The starting design is a 126-residue nanobody (VHH) that lies against a helical face of a four helix bundle protein from Alistipes sp., with all three of its CDR loops in contact. All structures and outcomes described here are predicted computationally, and none has been tested in the laboratory.

Target sequence: MALTEQLPIYRCALRLTAQVAPLIRNFSKHYKYSLGGRLLDLCLDLPELIFDANSHYDKVPYLEELLRRLQRLRMLFNVCLDQRELSERQYAPVAMTLDEIGRQATAWRDKFGRESRQRAEQRAAYVESRIEQIVREMVAERLDGLGETDRDKQ

Starting nanobody: QVQLVESGGGLVQAGGSLRLSCAVSGRTYTVRRVGWFRQAPGKEREFVAGIRKVLSITYVADSAKGRFTISRDNAKNSVYLQMDSLKPEDTALYYCAASLIIGPGLYIRPSEYHYWGQGTQVTVSS

Co-folded model of the target and the binder:
């Protein structure tokens, strides 16, 4: 299992925080600690959720939570644009980073889902095959021409 | 800047309960974890329980497991330590502390915490 710090999605999440912090420093005092605080809070949530996903076998709950936090970030940035605390030019690179994190989180969730289904199918097939083998062995013992007569008389 | 103020300490008989509160103020969005530590006279400060902001994941030290519960109230920016079945060896000055660190680990060392409260005294009589 790769260290979380080495994951491209983790590096993207750290880059997002690095992009957003300077923008919030320039917010008006009215919004800096309210709207700006919420934005930084959500940015800092992302690396922790990526850690959770990388540290657990069932990754889906953590990746879905990550995707929800990304959508909340997008909504809050739209408010920042509406309130003119942020220009479209300033937001453009942030939007690109949000989209990249989203694409990687979705790909990671979908890859894990396919692999889990495949393993479950393989396990079911193995169990079915093993049961089938046991049944064939039991039938063969009962119908064994030599064993069938000897076993019955004894 | 982050400020933490503990309350709820006091004198209680063995087997009793207390609920400690930690009010967190200032730049609260930077706080990633809150932990409770305690220090008895002549001993080093030791970890008691901690709570991570994201998903409210908790960890309780072995000495308090099953007796102490940590929780938080986002609306009040407060973290609570519910202490049940108290023993005389729980007597100590209890501190809450905030960590800004993101990363792996249980965060049980005082050096991993950046802001500290003044402490609240818990005394358990036999």
């Amino acid at each position: 299992m790769a260290l979380t710090e080495q994951l491209p999605i983790y590096r993207c999440a750290l880059r997002l925080t690095a992009q957003v912090a300077p923008l919030i420093r320039n917010f008006s005092k009215h919004y800096k600690y309210s709207l700006g605080g919420r934005l930084l809070d959500l940015c800092l949530d992302l690396p922790e959720l990526i850690f959770d996903a990388n540290s657990h076998y069932d990754k889906v709950p953590y990746l879905e939570e990550l995707l929800r936090r990304l959508q909340r970030l997008r909504m809050l940035f739209n408010v920042c644009l509406d309130q003119r605390e942020l220009s479209e030019r300033q937001y453009a690179p942030v939007a690109m980073t949000l989209d990249e994190i989203g694409r990687q989180a979705t790909a990671w969730r979908d890859k894990f889902g396919r692999e889990s289904r495949q393993r479950a199918e393989q396990r079911a097939a193995y169990v079915e095959s093993r049961i089938e083998q046991i049944v064939r062995e039991m039938v063969a013992e009962r119908l064994d021409g030599l064993g069938e007569t000897d076993r019955d008389k004894q | 800047q982050v400020q933490l103020v503990e309350s709820g300490g006091g004198l209680v008989q063995a087997g009793g309960s207390l609920r400690l509160s930690c009010a967190v103020s200032g730049r609260t969005y930077t706080v990633r974890r809150v932990g409770w530590f305690r220090q008895a006279p002549g001993k080093e400060r030791e970890f008691v329980a901690g709570i991570r902001k994201v998903l409210s994941i908790t960890y309780v030290a072995d000495s308090a497991k099953g007796r102490f519960t940590i929780s938080r109230d986002n609306a009040k920016n407060s973290v609570y330590l519910q202490m049940d079945s108290l023993k005389p060896e729980d007597t100590a000055l209890y501190y809450c502390a905030a960590s800004l660190i993101i990363g792996p680990g249980l965060y049980i060392r005082p050096s991993e915490y950046h802001y500290w409260g003044q402490g609240t005294q818990v005394t358990v009589s036999s």

Residues are numbered sequentially along each chain, not by an antibody numbering scheme. In CDR1, Tyr29 rests against the target's Gly37 and Leu40. Nearby, the nanobody's Arg32 forms salt bridges with the target's Asp41, Asp45 and Glu48, lies along Leu44 and hydrogen bonds to its backbone. CDR2 meets the same acidic surface: Lys53 pairs with the target's Asp41, and Arg52 pairs with Asp52 while leaning on Glu48. In that loop, Val54 sits against the target's Asp45, Glu48 and Leu49, and Leu55 reaches Leu49, Tyr62 and Glu65. From CDR3, Ile102 touches the target's Leu44 and Pro104 meets Phe51. Each mutant is made from, and compared with, the best design so far, called the current lead.

The first mutant, L55N in CDR2, is predicted to destabilize the complex. Leucine provides nonpolar contact with the target's Leu49, Tyr62 and Glu65, which the polar amide of asparagine is less suited to make. The mutant has no reliable pose, so it may be that in this background nothing makes up for the lost packing.

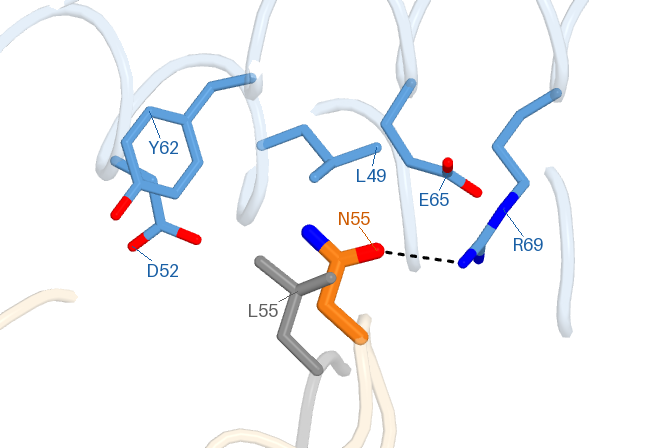
L55N beside the target's Leu49, Asp52, Tyr62, Glu65 and Arg69, with the old side chain in gray, the new one in orange and target residues in blue. The close-ups each come from a single predicted structure, whose polar contacts are dashed; some don't hold up in repeat predictions, and the text doesn't count them.

V34M, in CDR1, is predicted to be neutral. Neither valine nor methionine makes lasting contact with the target, and the nanobody appears to accommodate the longer nonpolar side chain. The current lead keeps valine.

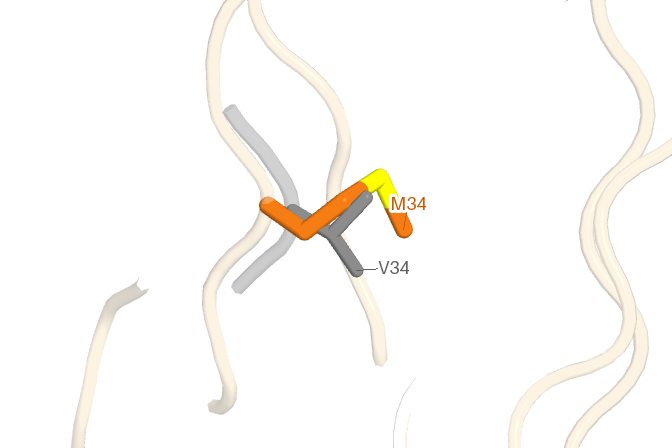
V34M, with no target residue near enough to be drawn.

With R32W, the nanobody is far less likely to bind, by the model. Arginine at this CDR1 position offers a positive charge to the target's Asp41, Asp45 and Glu48, while also engaging the backbone and side chain of Leu44. Tryptophan is bulky and uncharged, and no dependable placement emerges for the mutant. The loss of the salt bridges is a likely cause.

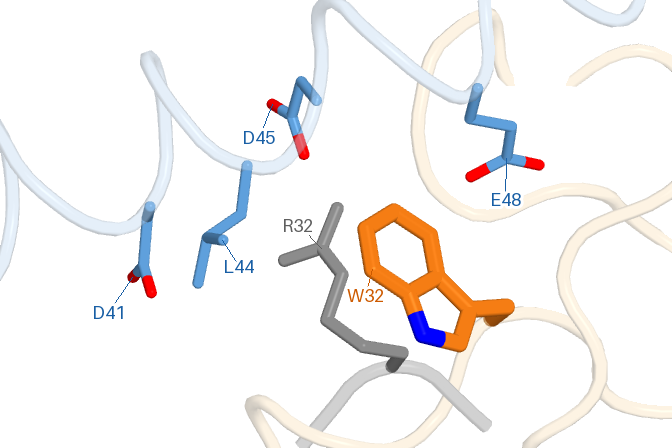
R32W with the target's Asp41, Leu44, Asp45 and Glu48.

I102K is predicted to be strongly deleterious. The branched hydrocarbon of this CDR3 isoleucine lies against the target's Leu44, whereas the lysine mutant cannot be positioned with confidence. Although the target is acidic nearby, this particular spot seems to call for nonpolar packing, and a charged amine would be costly to bury there.

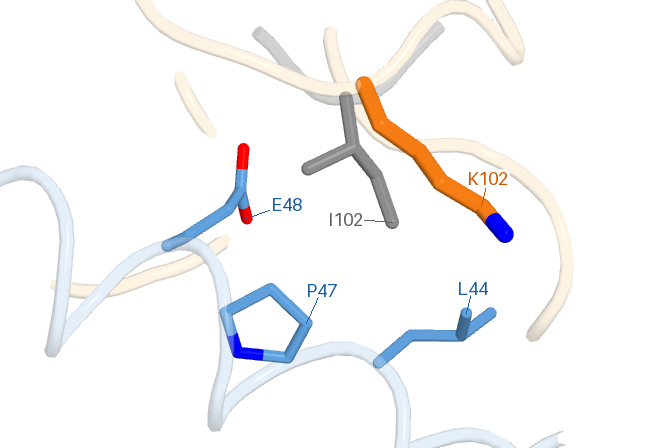
I102K, laid onto the earlier design's pose, with the target's Leu44, Pro47 and Glu48.

Y29N, in CDR1, is likewise predicted to destabilize the complex severely. The tyrosine ring covers the target's Gly37 and Leu40, where glycine's lack of a side chain leaves room for a large group to approach the helix. Asparagine is probably too short and polar to cover that surface, and the mutant's pose is uncertain.

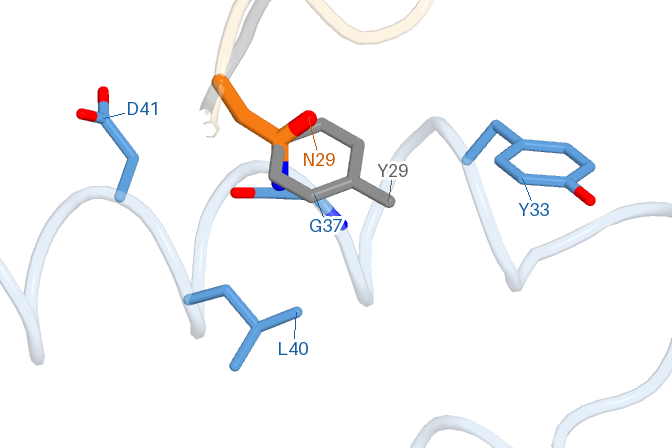
Y29N, laid onto the earlier design's pose, with the target's Tyr33, Gly37, Leu40 and Asp41.

The model makes R32Y much less likely to bind, and again finds no convincing pose. Tyrosine can donate a hydrogen bond, but it cannot replace arginine's ionic pairing with the target's Asp41, Asp45 and Glu48. Together with the tryptophan mutant, this suggests that a large side chain alone does not satisfy the site.

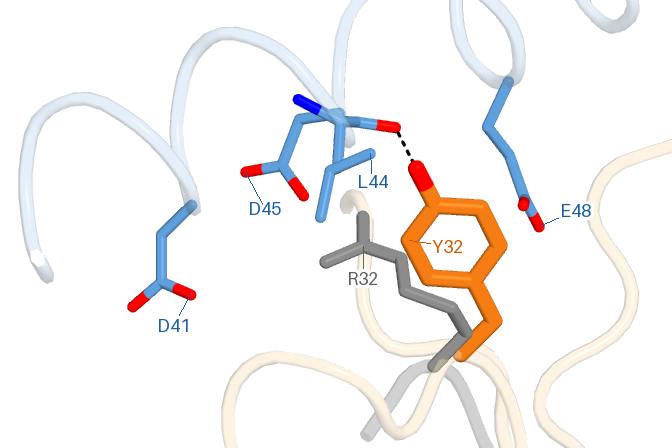
R32Y with the target's Asp41, Leu44, Asp45 and Glu48.

Y107R, in CDR3, is predicted to stabilize the complex, and this mutant becomes the current lead. Neither the tyrosine nor the arginine is in steady contact with the target, so direct interactions do not explain the gain. An effect on the loop's shape or a longer-range attraction to the acidic face is possible, but neither is established.

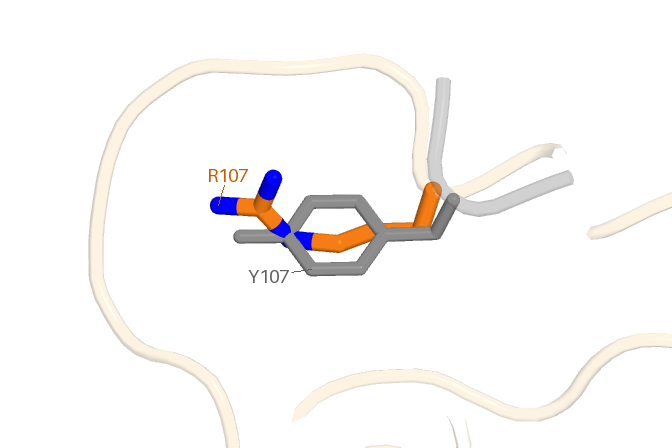
Y107R, with no target residue within drawing range.

Repeated on the lead carrying Arg107, R32Y is once more predicted to be highly deleterious. The salt bridges to the target's Asp41, Asp45 and Glu48 are given up, and the pose is again unreliable. An extra arginine in CDR3 evidently cannot stand in for one placed directly among these carboxylates.

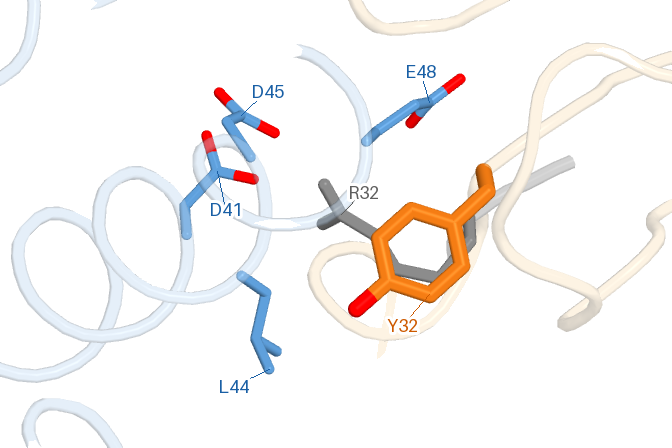
R32Y in the Arg107 background, with the target's Asp41, Leu44, Asp45 and Glu48.

G105P leaves the predicted stability of the complex about the same. Proline restricts the CDR3 backbone far more than glycine does, but neither residue holds a contact with the target. Elsewhere, the nanobody's Arg33 gains a salt bridge to the target's Glu48, which shows that a new contact need not bring a net benefit. The mutation is not carried forward.

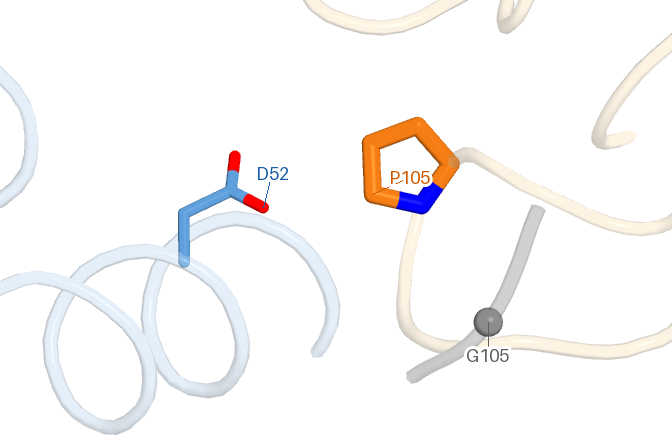
G105P near the target's Asp52, with the old binder laid onto the new pose.

The neighboring mutation P104L is predicted to be deleterious. Both proline and leucine lie against the target's Phe51, so the contacts alone do not account for the difference. Proline's compact ring may fit the aromatic side chain better, or its rigidity may help hold CDR3 in shape.

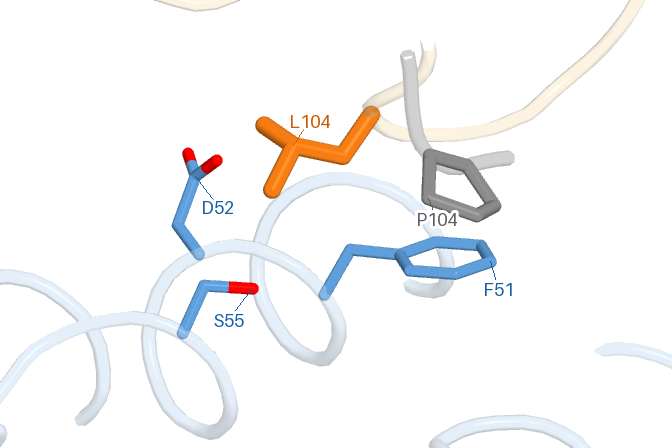
P104L with the target's Phe51, Asp52 and Ser55.

I102P makes binding less likely, by the model. In the current lead Ile102 rests on the target's Pro47, whereas proline only grazes Leu44 and Glu48. The nanobody's Gly103 gains a backbone hydrogen bond to the target's Glu48, but its Tyr29 loses contact with Leu40. Taken with the lysine mutant, this suggests that position 102 needs a side chain that is both nonpolar and long enough to reach the helix.

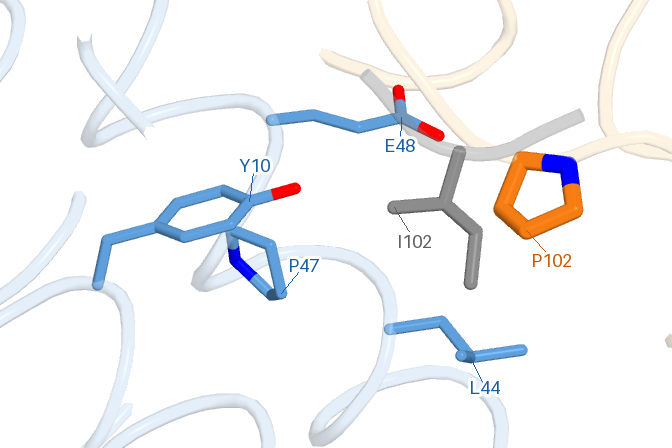
I102P with the target's Tyr10, Leu44, Pro47 and Glu48.

For L55Y, the prediction is a large destabilization of the complex. Leucine fits against the target's Leu49, Tyr62 and Glu65, while the tyrosine mutant settles into no trustworthy pose. The longer, rigid ring may be too large for the space available at this part of CDR2.

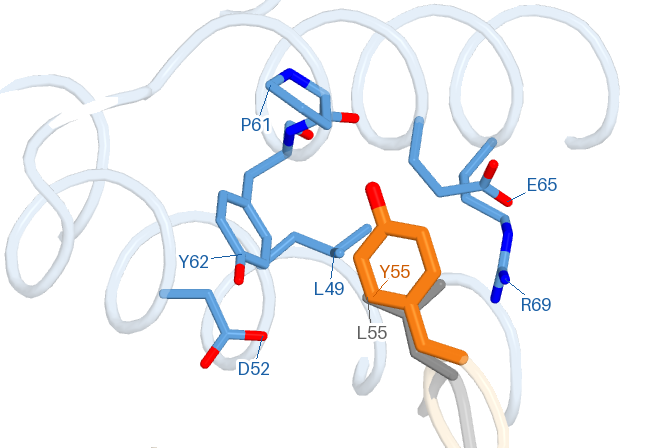
L55Y with the target's Leu49, Asp52, Pro61, Tyr62, Glu65 and Arg69.

Y29I is predicted to be deleterious. In the current lead the tyrosine lies on the target's Leu40 and Asp41; isoleucine keeps Asp41 and touches Gly37, but no longer reaches Leu40. Since both smaller replacements fall short, one polar and one nonpolar, the reach and flat face of the ring probably matter here.

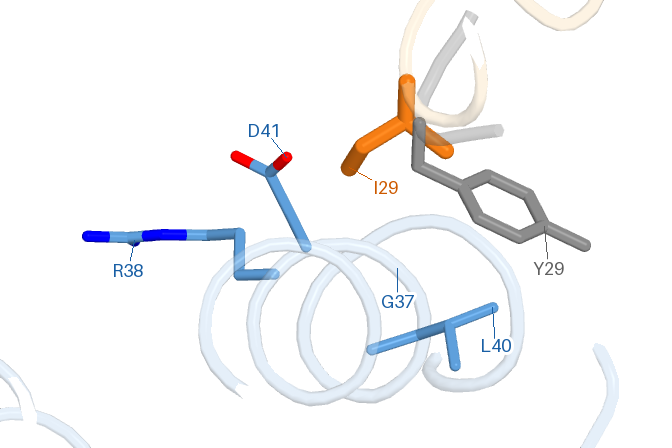
Y29I with the target's Gly37, Arg38, Leu40 and Asp41.

L106E, in CDR3, is predicted to be beneficial, and it joins Y107R in the current lead. Neither leucine nor glutamate makes persistent contact with the target, but the nanobody's Ile102 now also packs against the target's Phe51. Glutamate may favor a loop arrangement that seats Ile102 better. Because this mutation adds negative charge, it also argues against the simple idea that a more positive nanobody always suits this acidic face.

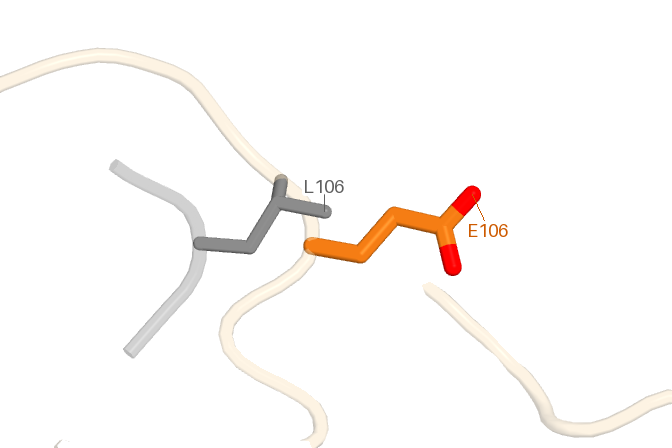
L106E, with no target residue close enough to appear.

On the lead carrying L106E+Y107R, L55N is predicted to stabilize the complex, and it is retained. Leucine's packing against the target's Leu49, Tyr62 and Glu65 gives way to a hydrogen bond from asparagine to the target's Asp52. The adjacent Val54 of the nanobody also gains a backbone hydrogen bond to the target's Arg69. The same mutation is deleterious in the starting design, so its value depends on context. The CDR3 mutations may steady the pose enough for these polar contacts to form, although the comparison does not separate their contributions.

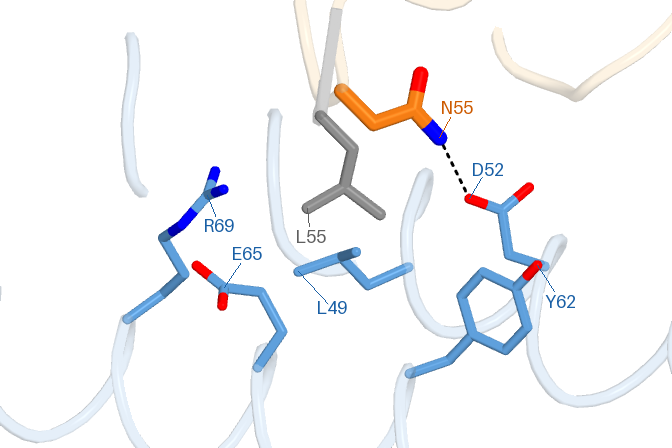
L55N in the L106E+Y107R background, with the target's Leu49, Asp52, Tyr62, Glu65 and Arg69.

The best design overall is therefore L55N+L106E+Y107R. By the model it is far more likely to bind than the starting nanobody, though its interface is predicted with only moderate confidence.

Final nanobody: QVQLVESGGGLVQAGGSLRLSCAVSGRTYTVRRVGWFRQAPGKEREFVAGIRKVNSITYVADSAKGRFTISRDNAKNSVYLQMDSLKPEDTALYYCAASLIIGPGERIRPSEYHYWGQGTQVTVSS

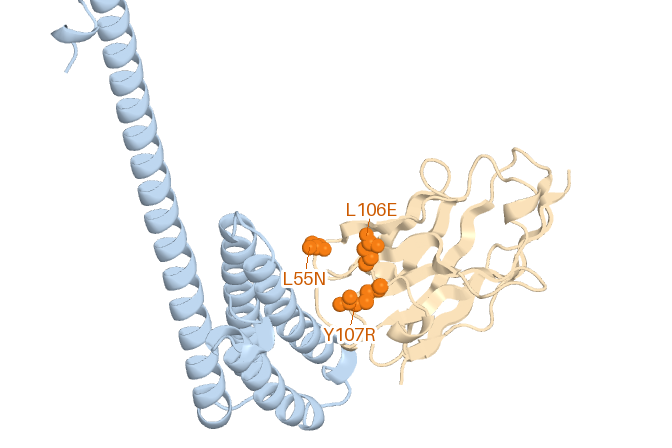
The whole final complex, with the target in pale blue, the nanobody in pale orange and the side chains that differ from the start as orange spheres.

Against this target, the predictions favor positive charges placed directly on the acidic helix face, flanked by nonpolar packing. The nanobody's Arg32 is central, pairing with the target's Asp41, Asp45 and Glu48, and aromatic replacements are best avoided. Its Arg52 and Lys53, though not varied, extend that pairing to the target's Glu48 and Asp52 and to Asp41, respectively, while Val54 lies against Asp45, Glu48 and Leu49. At one flank, the predictions prefer the large ring of Tyr29, over the target's Leu40, Asp41 and Leu44, to asparagine or isoleucine. At the other, they prefer Ile102, against the target's Pro47, Glu48 and Phe51, to lysine or proline, and Pro104, on Phe51, to leucine. Between these two residues, the backbone of Gly103 hydrogen bonds to the target's Glu48.

At nanobody position 55, the predictions disfavor the bulk of tyrosine and favor an asparagine directed at the target's Asp52, but only in the background carrying Glu106 and Arg107. Those charged CDR3 residues are themselves favored despite making no steady contact with the target, so the loop around the contact residues deserves attention as well.